# Designing a minibinder for an ArsR family transcriptional regulator

Target, an ArsR family transcriptional regulator: MTGDSQAGFCARLLRVLADHTRLRVVRMLLDGERRAGEIGRRLGIEKTLLSHHLRVLREAGVVVGRRVGKSVVYSLAPAMRTTAQRAAIDLGCCRLQFDQDGTPAGTSAAKREGTAQ

Starting binder: DKFDKYIEIFASYVEIMAKNGAKSRRLSPELDDGARFDLDIEDGKLTMKIETKDGEIFILILN

Folding the sequences together gives this model.
Amino acid sequence: MTGDSQAGFCARLLRVLADHTRLRVVRMLLDGERRAGEIGRRLGIEKTLLSHHLRVLREAGVVVGRRVGKSVVYSLAPAMRTTAQRAAIDLGCCRLQFDQDGTPAGTSAAKREGTAQ
Amino acid sequence: DKFDKYIEIFASYVEIMAKNGAKSRRLSPELDDGARFDLDIEDGKLTMKIETKDGEIFILILN
């Protein structure tokens, strides 16, 4: 397999995540599994739209679903699990880090204002 | 939340690198939304760091 094929696969995974809603779903699952209903409520999106995005994520191998009673519980696929710090998604072929470790949007201001540039 | 846009840009560079091969280089353009990104290709590793106009940091790394 050439580097073309591997990088092409990585770009396809990245484009699955290059969607506002799908990225939010994946980031929510960094903390652990969640029921589909909870995901929809926290993101403020309707069930039909959420089901569409979950299907895309599942078909791409990013999430897995498990039935529990009448609902489905979603988690990141084992190959996609993050580190204990929850600030990164490891796709195998690449790594995405959102906000430096322990640095939500507000904390970056401290680094921005106090660091040599 | 503009991170989906930044992931799309990164994917585009990954595709370009896949087609043309990785060469050492560093780019630091400014985006239309005021964010700056630093692209660094070194030793076959592609790293993209984005600093938004609000100071948020987002890092993407191709292994």
């Amino acid at each position: 397999m050439t580097g073309d094929s591997q990088a092409g696969f990585c770009a396809r995974l990245l484009r699955v995540l290059a969607d506002h809603t799908r990225l939010r779903v994946v980031r929510m699952l960094l903390d652990g599994e969640r029921r589909a209903g909870e995901i929809g409520r926290r993101l403020g999106i309707e069930k039909t739209l959420l089901s569409h995005h979950l299907r895309v994520l599942r078909e791409a191998g990013v999430v897995v679903g498990r039935r529990v009673g009448k609902s489905v519980v979603y988690s990141l696929a084992p190959a996609m699990r993050t580190t204990a710090q929850r600030a990164a998604i490891d796709l195998g072929c690449c790594r995405l880090q959102f906000d430096q470790d322990g640095t939500p949007a507000g904390t970056s201001a401290a680094k921005r204002e106090g660091t040599a540039q | 939340d503009k991170f989906d846009k930044y992931i799309e840009i990164f994917a585009s560079y990954v595709e370009i690198m896949a087609k043309n091969g990785a060469k050492s280089r560093r780019l630091s353009p400014e985006l239309d939304d005021g964010a700056r990104f630093d692209l660094d290709i070194e030793d076959g590793k592609l790293t993209m760091k984005i600093e938004t106009k609000d100071g948020e940091i987002f890092i993407l790394i191709l292994n």

Every structure and outcome here is predicted; none is measured.

## The first helix and the pairing strand

Trial 1. Is a binder carrying E15->M + A18->R + I61->Y at least as good as the starting sequence?

Prediction: No, it falls far short. Originally, binder E15 forms a salt bridge with target R15, binder A18 rests against target A7, and binder I61 pairs backbones with target R95. The variant cannot be placed reliably. Losing the salt bridge may contribute, but no mutation is isolated.

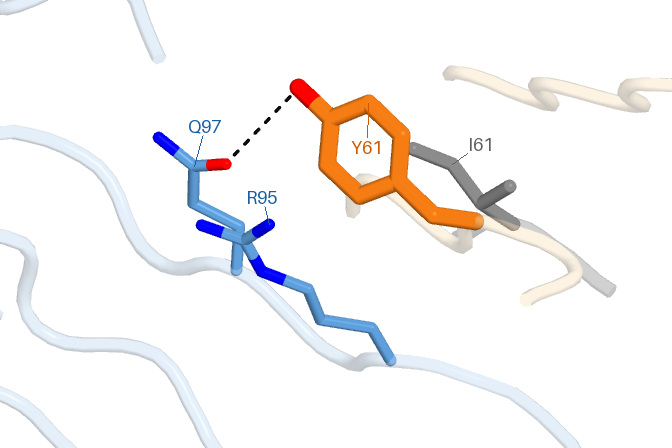
I61->Y beside target R95 and Q97, with the old side chain gray, the new one orange and target residues blue. Dashes in these pictures mark polar contacts in a single prediction; the discussion ignores those that don't recur across predictions.

Trial 2. Is S12->E + I59->T affinity-enhancing, affinity-reducing or neutral?

Prediction: Neutral, so the parent sequence stays. Binder S12 hydrogen-bonds to target R15, whereas glutamate only grazes it despite their opposite charges. Binder T59 keeps the backbone hydrogen bond with target Q97, which needs no particular side chain.

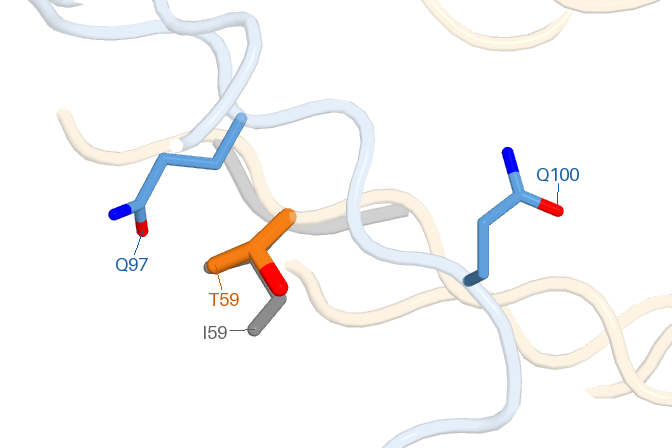
I59->T beside target Q97 and Q100.

Trial 3. What word describes the effect of E8->Y + N63->W on binding?

Prediction: Decline. Tyrosine removes the charge that pairs binder E8 with target R15. Bulky tryptophan replaces binder N63, which hydrogen-bonds to the backbone of target G92 and C93. Either could hurt, and no dependable complex emerges to distinguish them.

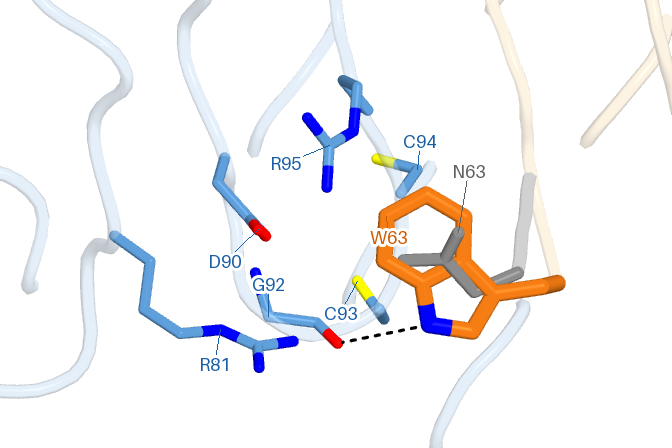
N63->W near target D90, G92, C93 and C94.

Trial 4. Does V14->W + E15->F leave binding intact?

Prediction: No, it severely impairs binding. Binder V14 lies against target A7 and A11, and binder E15 reaches target A11 and R15. The variant's placement is uncertain, but two large rings may crowd this helical surface, and phenylalanine cannot form the salt bridge.

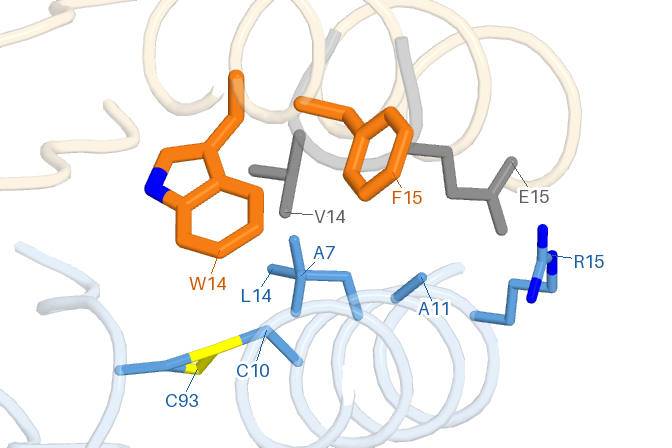
V14->W + E15->F near target A7, A11 and R15.

Trial 5. Does G55->W + F58->L improve binding?

Prediction: No, it is a large regression, with no trustworthy docking. Binder G55 has no steady target contact, while binder F58 covers target L96, Q97 and F98. Replacing flexible glycine could strain the fold, or the smaller leucine could lose packing.

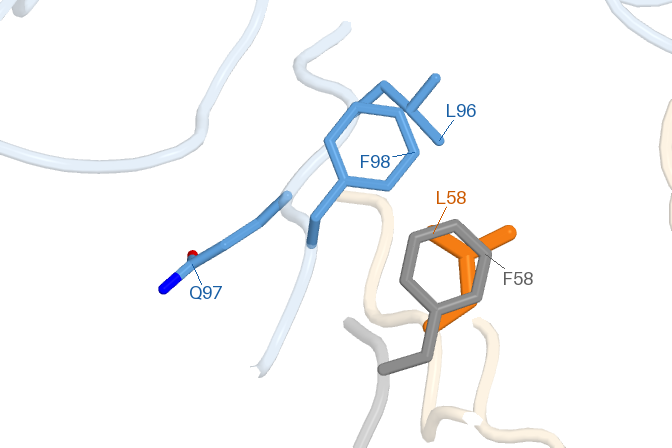
F58->L beside target L96, Q97 and F98.

Trial 6. Does E15->F + E51->M + E56->L at least match the parent sequence?

Prediction: No, it falls far below it and finds no convincing position. Binder E51 makes no lasting target contact, and binder E56 sits near the like-charged target D99. Binder E15's salt bridge to target R15 seems the likeliest costly loss, as in trials 1 and 4.

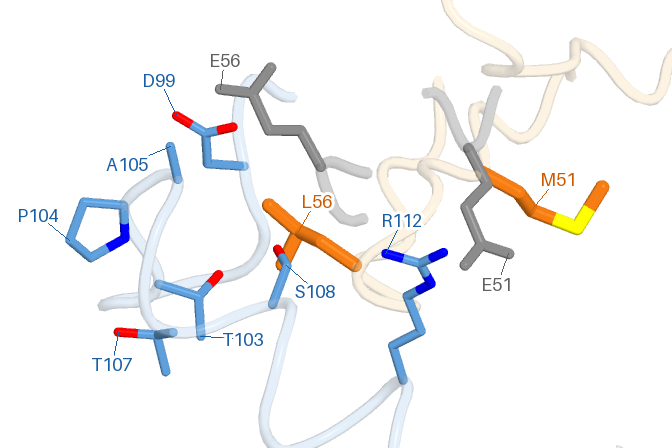
E56->L + E51->M, overlaid on the earlier design's pose, near target D99, T103 and R112.

Trial 7. Does E56->H + I61->Q enhance affinity, reduce it or leave it unchanged?

Prediction: It enhances affinity, and the variant becomes the parent sequence. Binder H56 only brushes target D99, but removing glutamate plausibly relieves repulsion. Binder Q61 keeps the backbone bond to target R95. Elsewhere, binder F3 gains target L23 and binder F58 loses target Q97. Neither mutation earns sole credit.

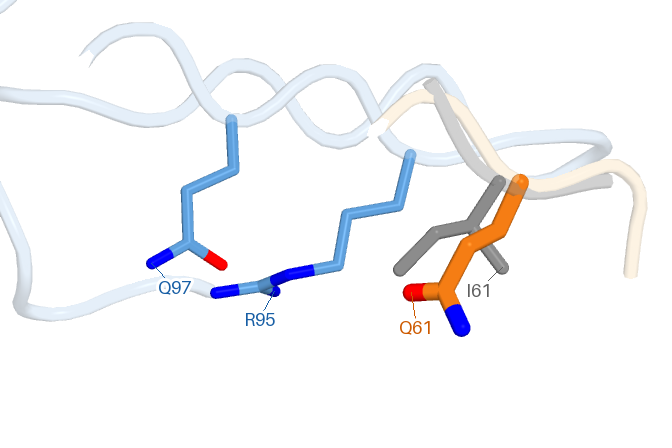
I61->Q beside target R95 and Q97.

## The chain ends and neighboring hydrophobic contacts

Trial 8. What effect does Q61->M + N63->M have on binding?

Prediction: None. Both methionines lean on target R95 and preserve backbone pairing, but binder position 63 loses its hydrogen bond to target G92. Added packing may offset that loss. Neither mutation is kept.

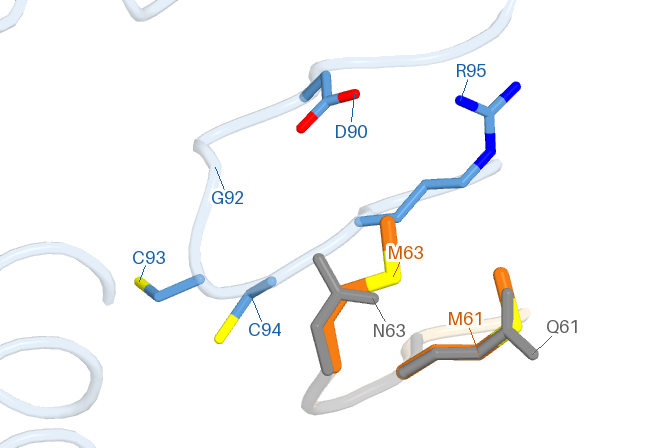
Q61->M + N63->M near target G92, C93 and R95.

Trial 9. Is binding preserved with D4->S + F58->L?

Prediction: Yes, essentially untouched, and the parent sequence stays. Binder S4 keeps aspartate's contacts with target A18 and D19 but loses target H20, which binder D1 now hydrogen-bonds. Binder L58 still meets target F98. Its tolerance here points toward G55->W as the problem in trial 5.

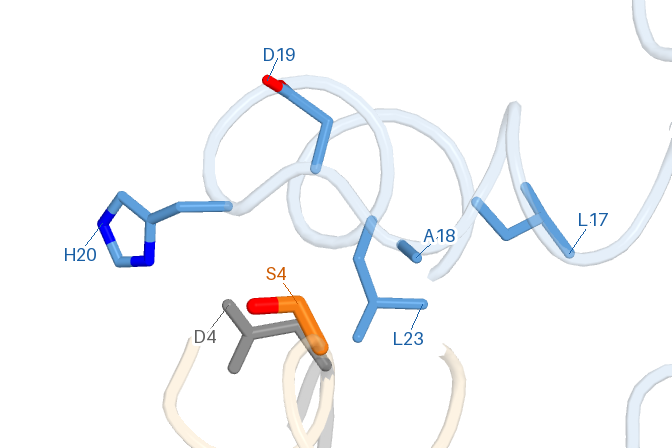
D4->S beside target A18, D19 and H20.

Trial 10. Is D1->P + F58->L an improvement in binding?

Prediction: Yes, and both mutations carry forward. Proline gives up binder D1's faint contacts with target H20 and R27, while leucine retains target F98. Binder F3 shifts from target L23 to R27, and binder E8 adds packing against target R15, although binder V14 and A18 each lose a contact. These exchanges do not clearly explain the gain.

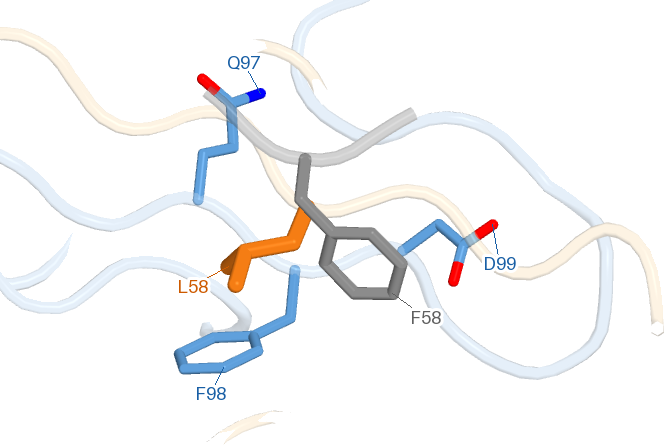
F58->L beside target Q97, F98 and D99.

Trial 11. Does I7->Y + Q61->W do at least as well as the parent sequence?

Prediction: No, it falls far short. Binder I7 nestles among target L14, L17, A18, L23 and L96; tyrosine loses L17, and binder F3 loses target R27 and F98. Binder W61 keeps its backbone bond to target R95 and adds packing there. A large, polar-tipped ring at position 7 may fit the hydrophobic patch poorly, though tryptophan could share the blame.

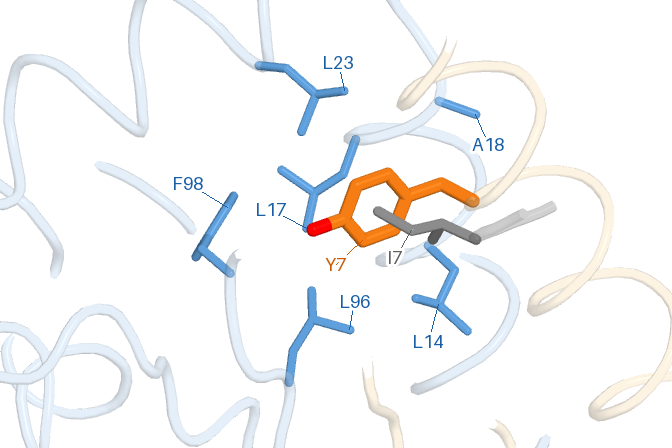
I7->Y among target L14, L17, L23 and L96.

Trial 12. How does K2->N + N63->Q classify: affinity-enhancing, affinity-reducing or neutral?

Prediction: Neutral, and it is not adopted. Binder position 2 has no steady target contact either way. The longer binder Q63 retains asparagine's contacts and adds a hydrogen bond to target D90, perhaps merely replacing bonds to water.

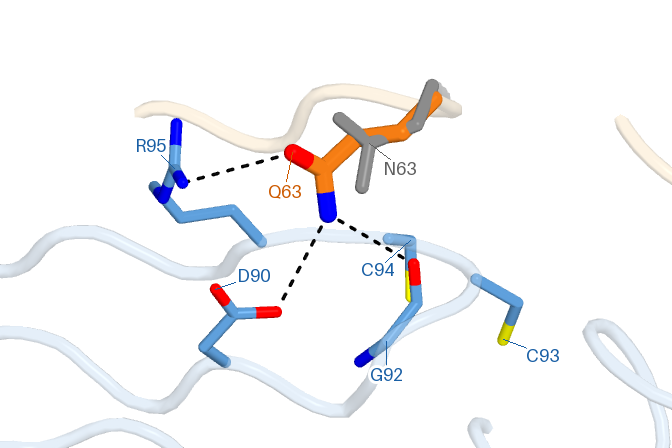
N63->Q near target D90, G92 and C93.

Trial 13. Which word sums up the binding consequence of K2->N + D4->S?

Prediction: Improvement, giving a new parent sequence. Binder N2 picks up target H20 as position 4 releases it, with serine still against target A18 and D19. Binder F3 returns from target R27 to L23. Each mutation appears earlier in a neutral pair, so they may cooperate here.

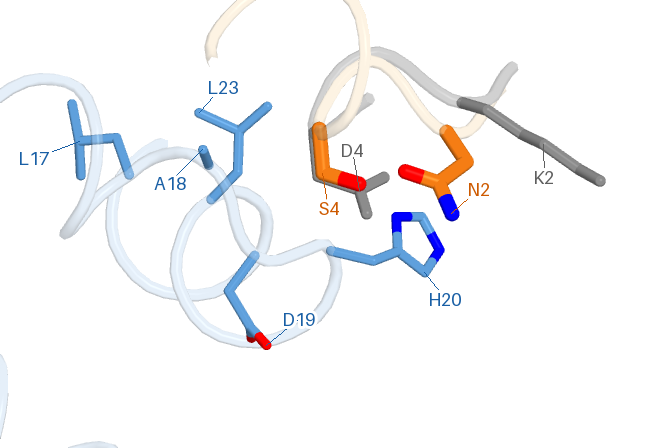
K2->N + D4->S near target A18, D19 and H20.

## Along the helix and strand faces

Trial 14. Does binding stay intact with V14->I + S24->D + F37->L?

Prediction: Yes, and it improves, so all three are kept. Binder I14 touches target A7 as valine does, with slightly more hydrophobic bulk. Binder positions 24 and 37 have no steady target contact before or after. The contacts leave the gain unexplained.

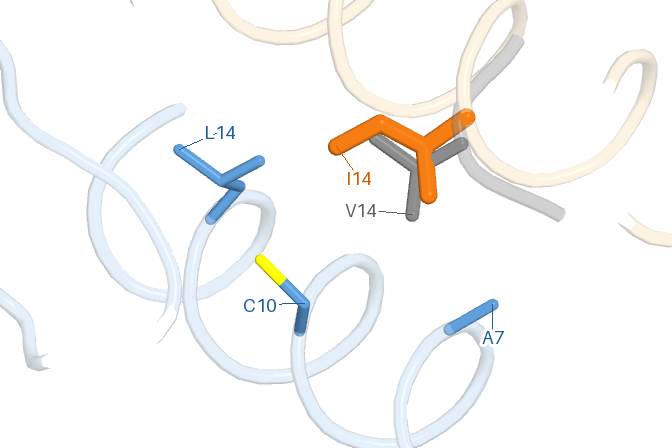
V14->I near target A7, C10 and L14.

Trial 15. Does I50->V + N63->Q make binding better?

Prediction: No, neither better nor worse, and the parent sequence stands. Binder position 50 stays outside the interface. Binder Q63 again adds a hydrogen bond to target D90 without evident benefit.

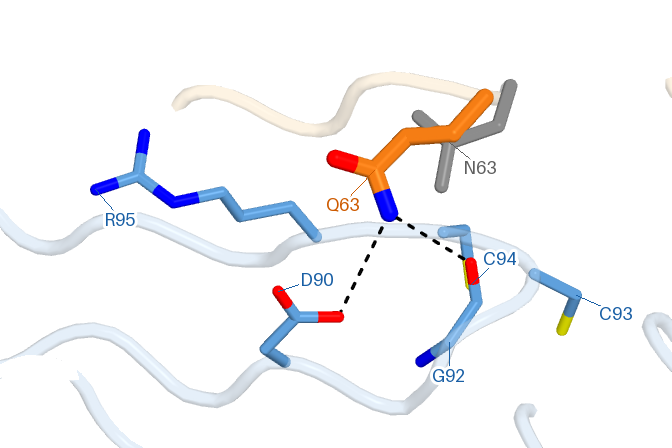
N63->Q beside target D90, C93 and C94.

Trial 16. Is E51->I + I57->T + I59->T at least the equal of the parent sequence?

Prediction: No, it falls short. Binder T57 trades packing against target D99 for a hydrogen bond, backbone pairing with target D99 and Q97 survives, and binder position 51 remains out of contact. Binder F3 loses target L23, and binder F10 moves from target L14 to L96. A more polar strand may alter how the helix sits.

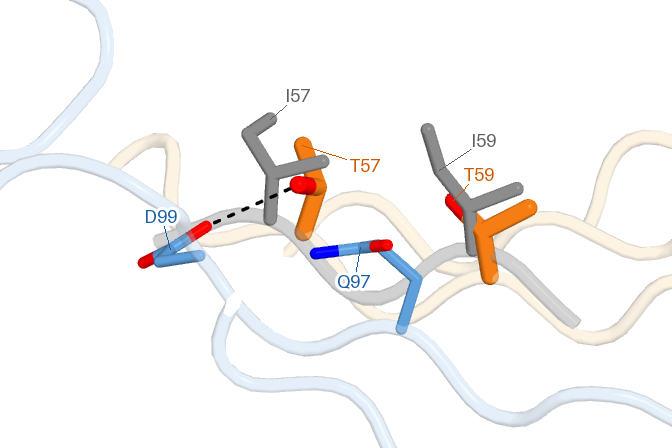
I57->T + I59->T beside target Q97 and D99.

Trial 17. Is I16->L + L62->M enhancing, reducing or neutral for affinity?

Prediction: Neutral, so neither mutation is retained. Binder position 16 does not engage the target, and binder M62, like leucine, only skims target C93 and C94. Conservative swaps at such marginal sites plausibly matter little.

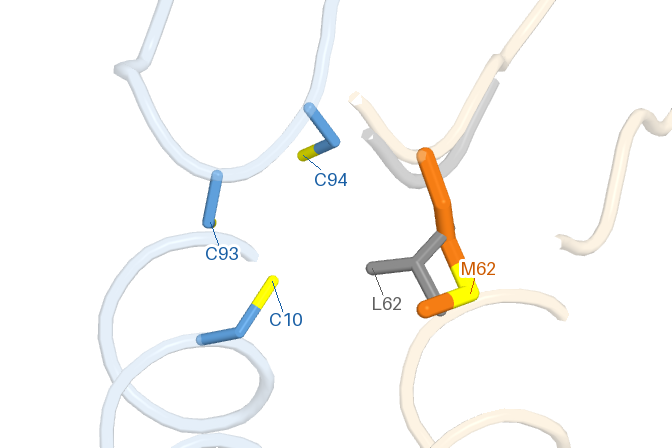
L62->M near target C10, C93 and C94.

Trial 18. What follows for binding from I7->M + L60->Y?

Prediction: Decline. Binder M7 keeps isoleucine's partners and adds target F98, while binder Y60 extends beyond target L96 to C10, L14 and C94. However, binder F10 and A11 lose target L14, and binder F3 loses target L23. The longer side chains may displace the helix, so extra contacts need not help.

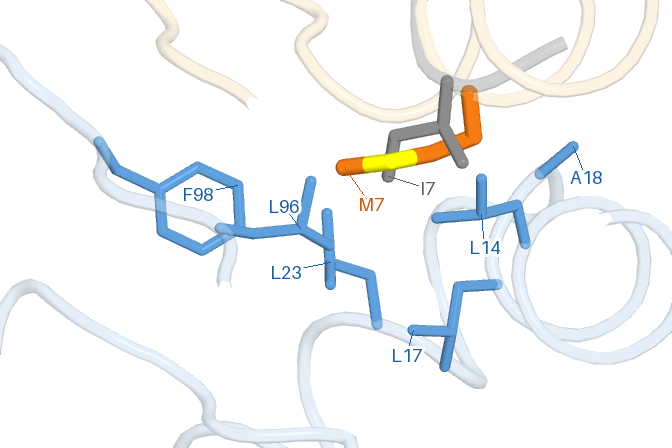
I7->M among target L14, L17, L23, L96 and F98.

Trial 19. Does E15->P + L58->K + Q61->L leave binding intact?

Prediction: No, it greatly impairs binding, leaving no reliable arrangement. Proline removes the salt bridge to target R15 and may distort the helix. Lysine puts charge where leucine meets target F98. Binder position 61 pairs with target R95 through its backbone, making that swap a less obvious cause.

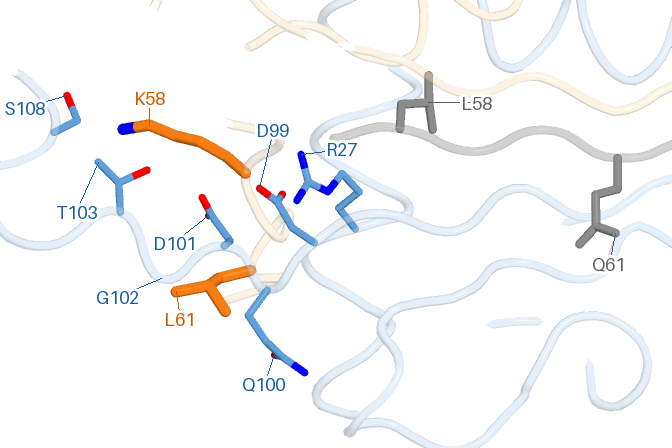
L58->K + Q61->L, overlaid on the earlier design's pose, with target R27, D99 and Q100.

## The whole interface

The best design, from trial 14, is predicted to bind far better than the start, with a confidently modelled interface. It carries D1->P + K2->N + D4->S + V14->I + S24->D + F37->L + E56->H + F58->L + I61->Q.

Final binder: PNFSKYIEIFASYIEIMAKNGAKDRRLSPELDDGARLDLDIEDGKLTMKIETKDGHILILQLN

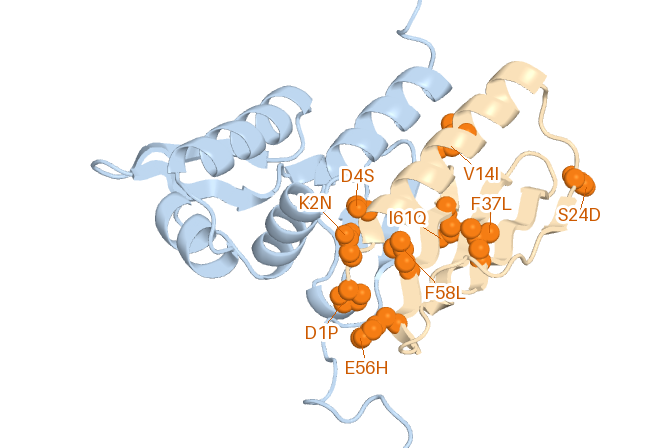
The final complex, with the target pale blue, the binder pale orange and side chains that differ from the start as orange spheres.

The predictions favor a helix that lays hydrophobic binder F3, I7, F10 and A11 across the patch around target L14 and L23, with binder I14 against target A7. Acidic binder E8 and E15, joined by S12, hold target R15, while small polar binder N2 and S4 suit target A18 to H20.

They also favor backbone pairing from binder positions 57, 59, 61 and 63 to target D99, Q97, R95 and C93, with some side-chain freedom at the last three. Leucines at binder 58 and 60 suit target F98 and L96, and binder H56 avoids a like charge beside target D99.

Because mutations come in combinations, the cautions are inferences: avoid removing binder E8 or E15, replacing binder G55 with a bulky residue, charging position 58, or putting large rings at positions 7, 14, 60 and 61.